User: The target is a LysR substrate-binding domain-containing protein from Actinomycetes.

Target sequence: MLWLPVAEPDLTVGPTVLTGGRVLAVAADHPLAERGTASPEDLGDNHVVDFGPGVPEYWVTTMVPTRTPLGRRIPRGPAARTFHEILSLVASGQCVHPLGEIAARYNSPPGIVFLPVRDAPTIHYALTWRSTADGPTLRALAQTAADLGAISL

Starting minibinder: MTERERRAARKLRRILAEIGESEEDVLDFFRENTAGPAYYAFGDAEAEGAFREFVRSLAEQLEEFDAE

Folding the sequences together gives this model.
């Protein structure tokens, strides 16, 4: 199950099954933590992780916008290659990281708080599988999930 | 929920149960079948959480329907 959009040639993208809001991961002592909420404009005052050159731009811009709503460039860095590296950078106060609210529900990293982001676009989570694993069970799952419709968080 | 949606929800739960007896078995099936490019590893924890929430929400919807 992956965050849309997905445009990989070896993946089959099925139906959206879950939708949810966005959060911002910040250090527990970050000034934003006192406010209990964040906005997309707050990214202009903070560094956001840099994924490096091996990540497609369509995916990066989905995860992290390049500009705030008022047109300010969002600072980038330091670089990270893993989710654990991102969490370490956030906990040390070196960057903030935008995530889906589901990450806060299923993760409790020490030294980090997750702030709801106001006015952020809804995240769509789709059933996604390797095209080589496509078969009757996955097709039946995908069709049945499509018939049910997406669940909102 | 309509009767068609309720039927679809029950069928979906049965398909997930055929994939595995536990949530962890079903998650293992999805991990094996949805492993993408290395940069998707940034979203692995979120993808697992989204799948867990999907399964949990499906169970809750069916419970509410049966209580009507």
């Amino acid at each position: 199950m992956l965050w849309l959009p997905v445009a990989e040639p070896d993946l089959t993208v099925g139906p959206t099954v879950l939708t949810g809001g966005r959060v911002l991961a910040v250090a527990a002592d970050h000034p934003l933590a006192e406010r209990g909420t964040a906005s997309p404009e707050d990214l202009g005052d903070n560094h956001v992780v840099d994924f490096g050159p091996g990540v497609p731009e369509y995916w990066v811009t989905t995860m992290v916008p390049t500009r705030t709503p008022l047109g300010r460039r969002i600072p980038r860095g330091p670089a990270a290659r893993t989710f654990h590296e991102i969490l370490s950078l956030v906990a040390s106060g070196q960057c903030v990281h935008p995530l889906g609210e589901i990450a806060a529900r299923y993760n409790s990293p020490p030294g980090i708080v997750f702030l709801p982001v106001r006015d952020a676009p809804t995240i769509h989570y789709a059933l996604t599988w390797r095209s080589t694993a496509d078969g009757p069970t996955l097709r039946a799952l995908a069709q049945t999930a499509a018939d049910l419709g997406a669940i909102s968080l | 929920m309509t009767e068609r949606e309720r039927r679809a929800a029950r069928k979906l739960r049965r398909i997930l149960a055929e994939i595995g007896e536990s949530e962890e078995d079903v998650l293992d099936f999805f991990r094996e079948n949805t492993a993408g490019p290395a940069y998707y590893a940034f979203g692995d924890a979120e993808a697992e959480g989204a799948f867990r929430e999907f399964v949990r929400s499906l169970a809750e919807q069916l419970e509410e329907f049966d209580a009507e």

Every verdict on binding here comes from scoring predicted structures, so neither structures nor outcomes are measured.

In the first round, does L12V with F51V weaken or strengthen the binder's grip?

Advisor: Neither, the predicted grip is essentially unchanged, so the starting design stays. In the binder's first helix, Val12 keeps target Thr144 but loses the contact leucine makes with Leu141. In its third helix, Val51 rests on target Met1, as phenylalanine does.

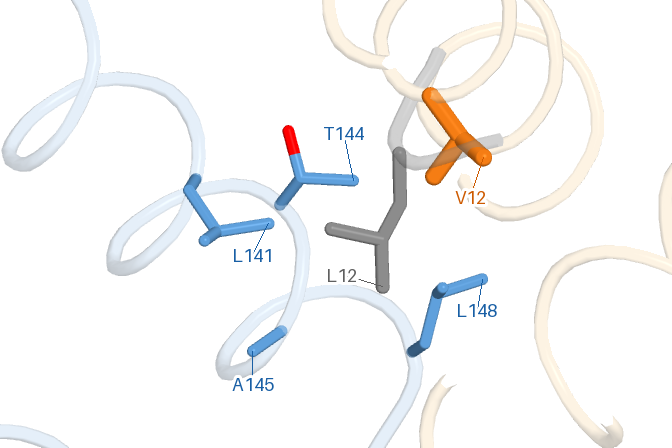
L12V beside target Leu141 and Thr144, with the old side chain gray, the new one orange and target residues blue. These views use one predicted model apiece and draw its polar contacts as dashes; the text counts only contacts that most of the models share.

User: Is binding better after K11R, or not?

Advisor: Better, the predictions say, and K11R is carried forward. Lys11 in the first helix lies against target Thr144, whereas arginine reaches Ala140 and Gln143 and forms a salt bridge with Asp147. That charge pairing probably helps.

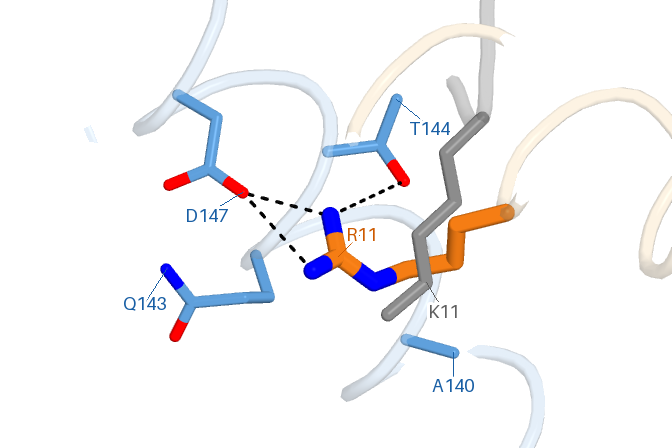
K11R with target Ala140, Gln143, Thr144 and Asp147.

User: Should A45I with G49A bind worse than the best design so far?

Advisor: No, it is predicted to bind about the same, and is not kept. In the third helix, Ile45 meets target Phe83 just as alanine does. Ala49 settles against target Ile102 and Tyr106, which glycine only grazes, without evident benefit.

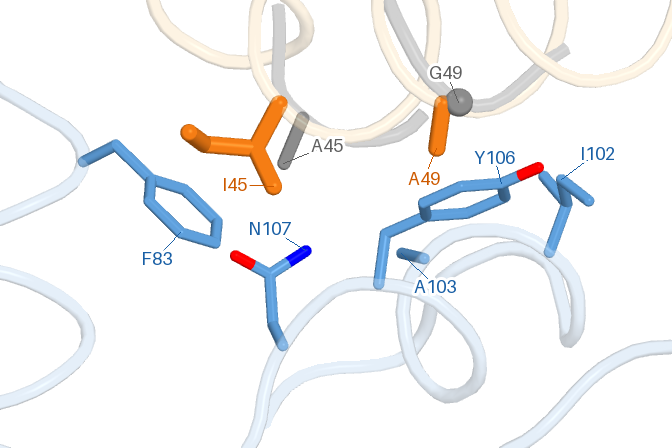
A45I and G49A with target Phe83, Ile102 and Tyr106.

User: Tell me if A50W compromises binding.

Advisor: Yes, predicted binding is severely compromised. Ala50 in the third helix sits against target Tyr125, and with tryptophan the binder cannot be placed reliably. There is probably no room for so large a ring.

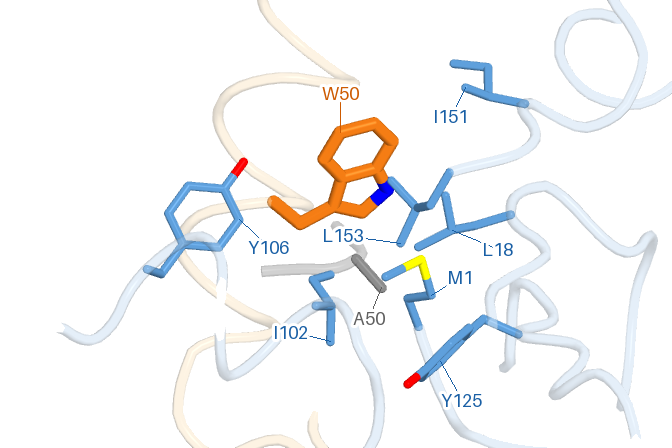
A50W with target Met1, Ile102 and Tyr125.

User: Before I put A8L with E46I on the order sheet, does the pair hurt binding?

Advisor: Yes, predicted binding suffers. Glu46 in the third helix hydrogen-bonds to target Tyr125 and the backbone of Gly100. Isoleucine fits among nearby residues but can make neither bond, a plausible cause. However, the first helix's position 8 also shifts from target Leu148 to Asp147, so the blame may be shared.

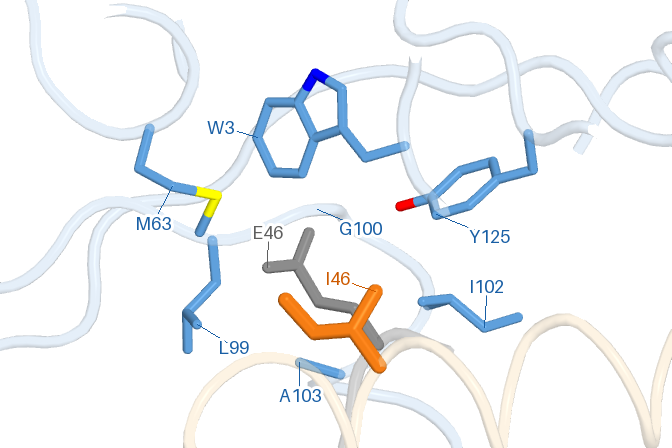
E46I with target Trp3, Gly100 and Tyr125.

User: Does R11G with R56V weaken or strengthen the grip?

Advisor: It weakens the modelled grip. Gly11 gives up the salt bridge to target Asp147, although binder Arg7 picks one up. In the third helix, Val56 loses arginine's hydrogen bond to target Tyr106. Either loss could matter, and glycine may also loosen the first helix.

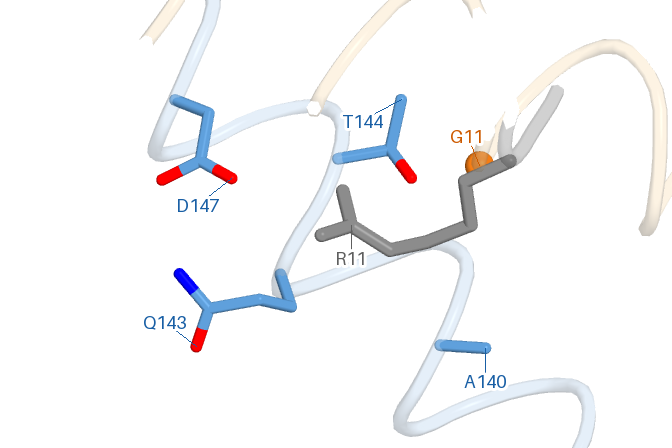
R11G with target Thr144 and Asp147.

User: Is binding better after G43N, or not?

Advisor: Not better; it is predicted to be unchanged. Gly43, early in the third helix, skims target Trp3, Trp59 and Met63. Asparagine makes fuller contact with Met63, but binder Glu53 loses its salt bridge to target Arg105, perhaps offsetting that.

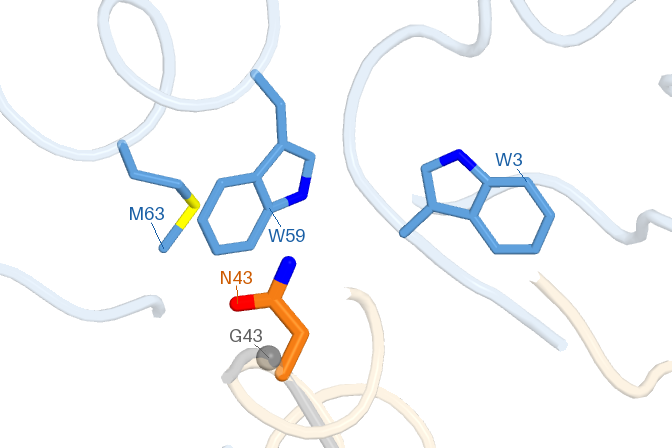
G43N with target Trp3, Trp59 and Met63.

User: Should I19L bind worse than the best design so far?

Advisor: No, expect about the same binding. Both isoleucine and leucine at this first-helix position only brush target Thr137, so the swap changes little at the interface.

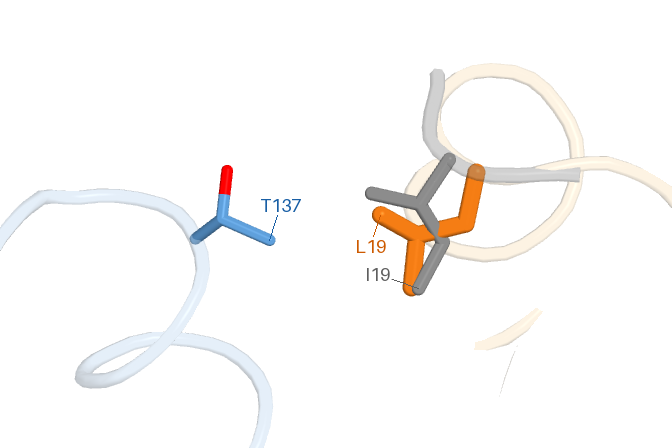
I19L with target Thr137.

User: Tell me if P37H compromises binding.

Advisor: No, predicted binding is intact, though no better. Pro37 in the binder's loop leans on target Glu8, while histidine finds no lasting partner, suggesting that contact is dispensable. The best design so far still carries only K11R.

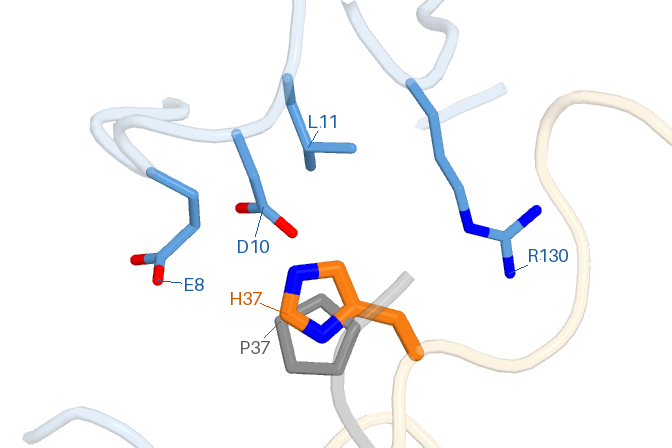
P37H with target Glu8, Asp10, Leu11 and Arg130.

User: Before I order Y40S with A41S, does the pair hurt binding?

Advisor: No, it is predicted to help, and both loop mutations are kept. Binder Tyr40 touches target Leu2, Glu8 and Trp59 and hydrogen-bonds to Tyr58, while serine hardly reaches Leu2 and Trp59. Position 41 stays marginal to target Phe83. These local contacts don't explain the gain, but binder Ala35 acquires backbone hydrogen bonding to target Thr128, so the loop may settle more favorably.

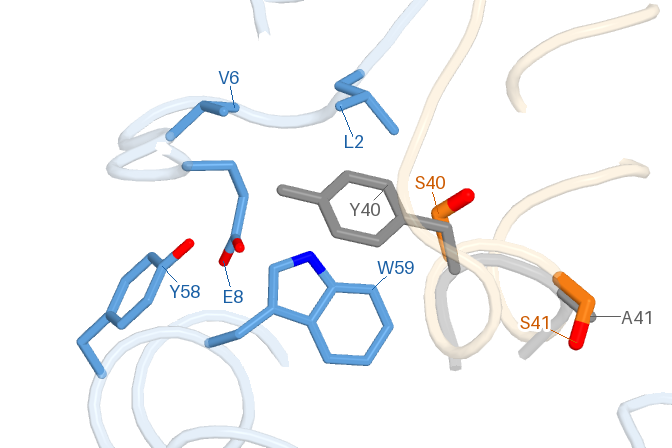
Y40S and A41S with target Leu2, Glu8, Tyr58 and Trp59.

User: Does A38P with F51R weaken or strengthen the grip?

Advisor: It strengthens the predicted grip, and both are carried forward. The loop's Ala38 has no stable partner, whereas proline lies against target Leu2 and Trp59 and may stiffen the loop. Binder Thr34 and Ala35 gain hydrogen bonds to the backbone of target Met1. Binder Arg51 touches Met1 as phenylalanine does, and neither mutation can be credited alone.

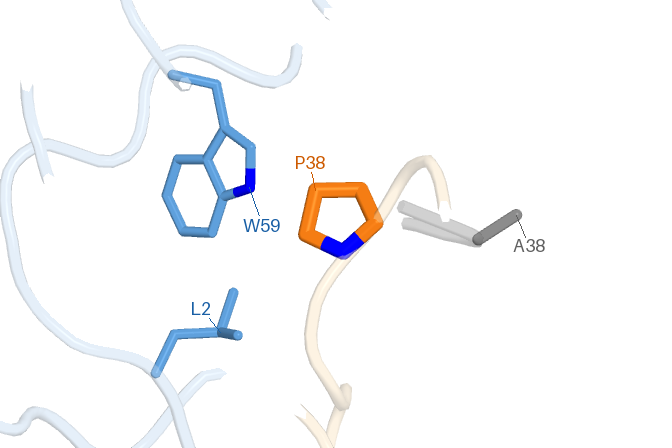
A38P with target Leu2 and Trp59.

User: Is binding better after L58A, or not?

Advisor: No, it is predicted to be worse. Leu58 in the third helix only grazes target Leu141 and Leu148, and alanine grazes just Leu148. Binder Phe54 also loses target Leu127, so leucine may support neighboring interface residues.

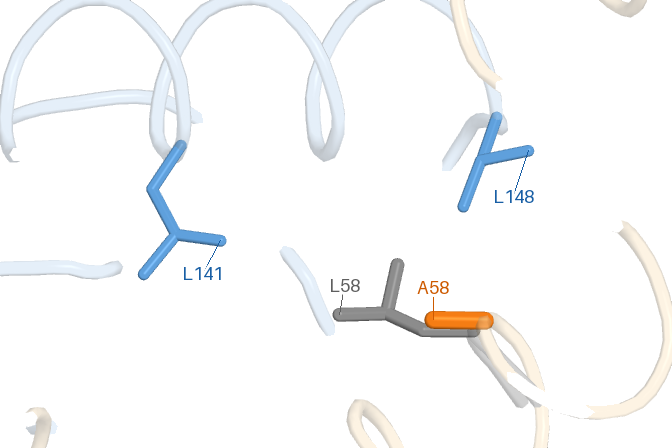
L58A with target Leu141 and Leu148.

User: Should A9L bind worse than the best design so far?

Advisor: No, it is expected to bind better, and is kept. Ala9 in the first helix makes no consistent target contact, but leucine reaches target Leu148, probably extending the hydrophobic interface. Binder Arg11 also gains a hydrogen bond to target Thr144.

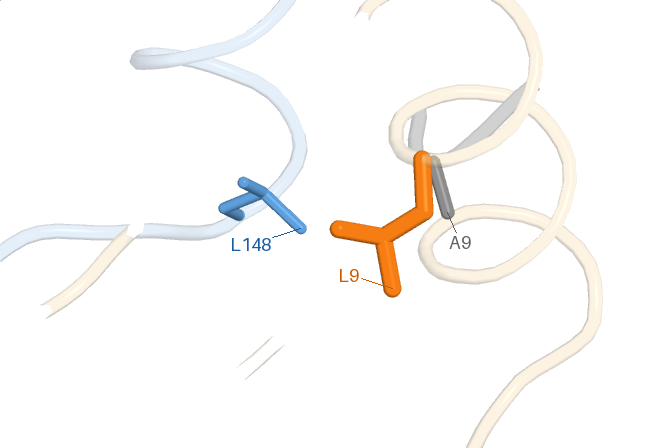
A9L with target Leu148.

User: Tell me if F30V compromises binding.

Advisor: It doesn't; it strengthens predicted binding and joins the design. Phe30 in the second helix presses on target Leu127 and Leu141, while valine scarcely meets Leu141. Binder Asn33 gains contact with target Leu138. The contacts offer no clear explanation, though less bulk may let the helix seat better.

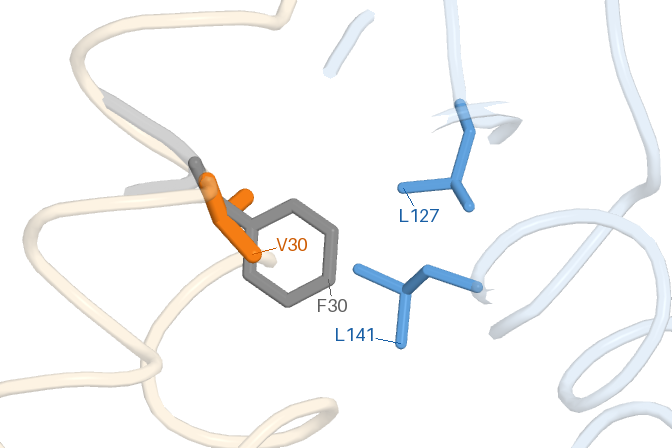
F30V with target Leu127 and Leu141.

User: Before I order F42E with E53A, does the pair hurt binding?

Advisor: No, it is essentially neutral in the predictions, and is not adopted. In the loop, Glu42 retains target Phe51, Met63 and Ile86 but loses Arg81 and Thr82. In the third helix, Ala53 retains target Leu18 and Ile102 but loses Leu153, the Arg105 salt bridge and the Tyr106 hydrogen bond. Why these losses cost so little is unclear.

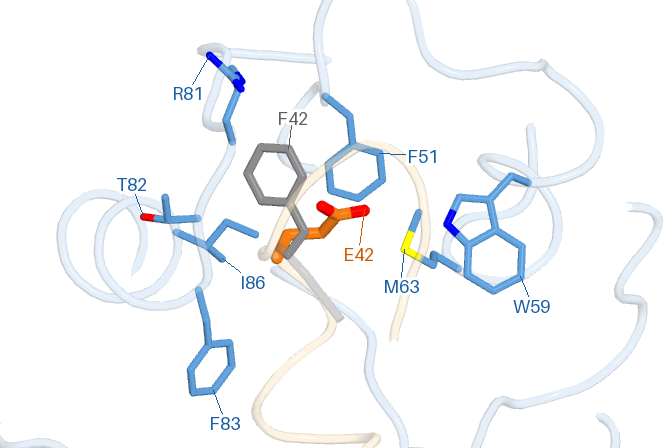
F42E with target Phe51, Met63, Arg81, Thr82 and Ile86.

User: Does F29R weaken or strengthen the grip?

Advisor: It greatly weakens the computed grip. Phe29 in the second helix covers target Thr137, Leu138 and Leu141, while arginine merely skims Thr137. A charged side chain probably suits this largely hydrophobic patch poorly. The loop's Ala35 also loses its backbone bond to target Met1.

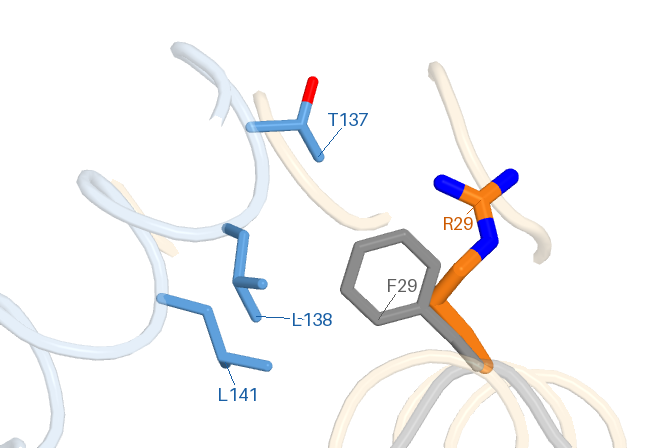
F29R with target Thr137, Leu138 and Leu141.

User: Is binding better after E5I with V30I, or not?

Advisor: Not better; predicted binding is about the same, so neither is kept. Glu5 in the first helix rests on target Leu148, while isoleucine only brushes it and Asp147. Binder Ile30 meets target Leu141 more fully than valine does, but binder Asn33 loses target Leu138. These changes may cancel.

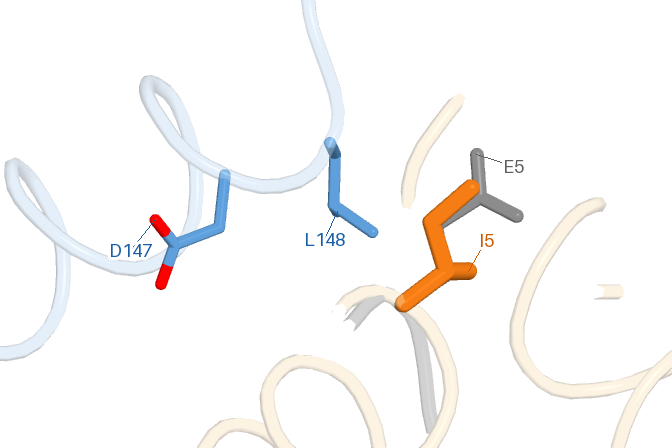
E5I with target Asp147 and Leu148.

User: Which design is best overall?

Advisor: The one carrying A9L, K11R, F30V, A38P, Y40S, A41S and F51R. It is predicted to bind far better than the start, with a confidently modelled interface.

Its sequence: MTERERRALRRLRRILAEIGESEEDVLDFVRENTAGPPYSSFGDAEAEGARREFVRSLAEQLEEFDAE

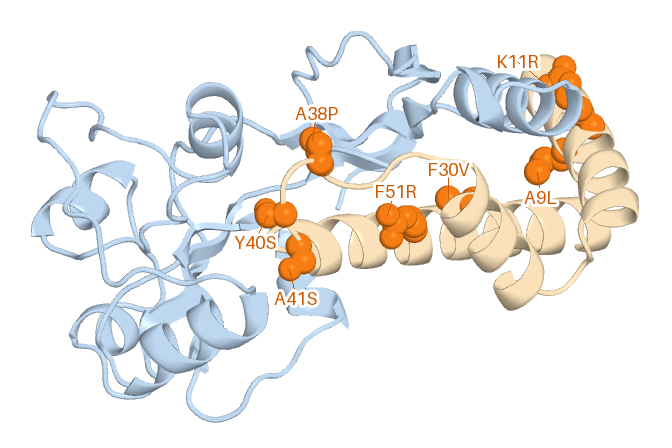
The whole final complex, with the target pale blue, the binder pale orange and side chains that differ from the start as orange spheres.

User: What does this target want from a binder?

Advisor: Along the target helix from Thr137 to Leu148, the predictions favor hydrophobic cover from binder Phe29 and Leu9, with Arg11 pairing with target Asp147. Binder Leu58 is preferred to alanine despite little direct contact, and valine is preferred to phenylalanine at 30.

In the binder's loop, they favor Pro38 against target Trp59 and serines at 40 and 41, though each is tried only as part of a pair. These changes come with backbone hydrogen bonds to target Met1 and Thr128. In the third helix, they favor a small residue at 50 and probably a hydrogen-bonding glutamate at 46, both facing target Tyr125.

Above all, the predictions argue against a bulky ring at binder position 50 and arginine at 29. Extra contact alone is no guarantee of better predicted binding, as Asn43 and the Ile45 and Ala49 pair in the binder show.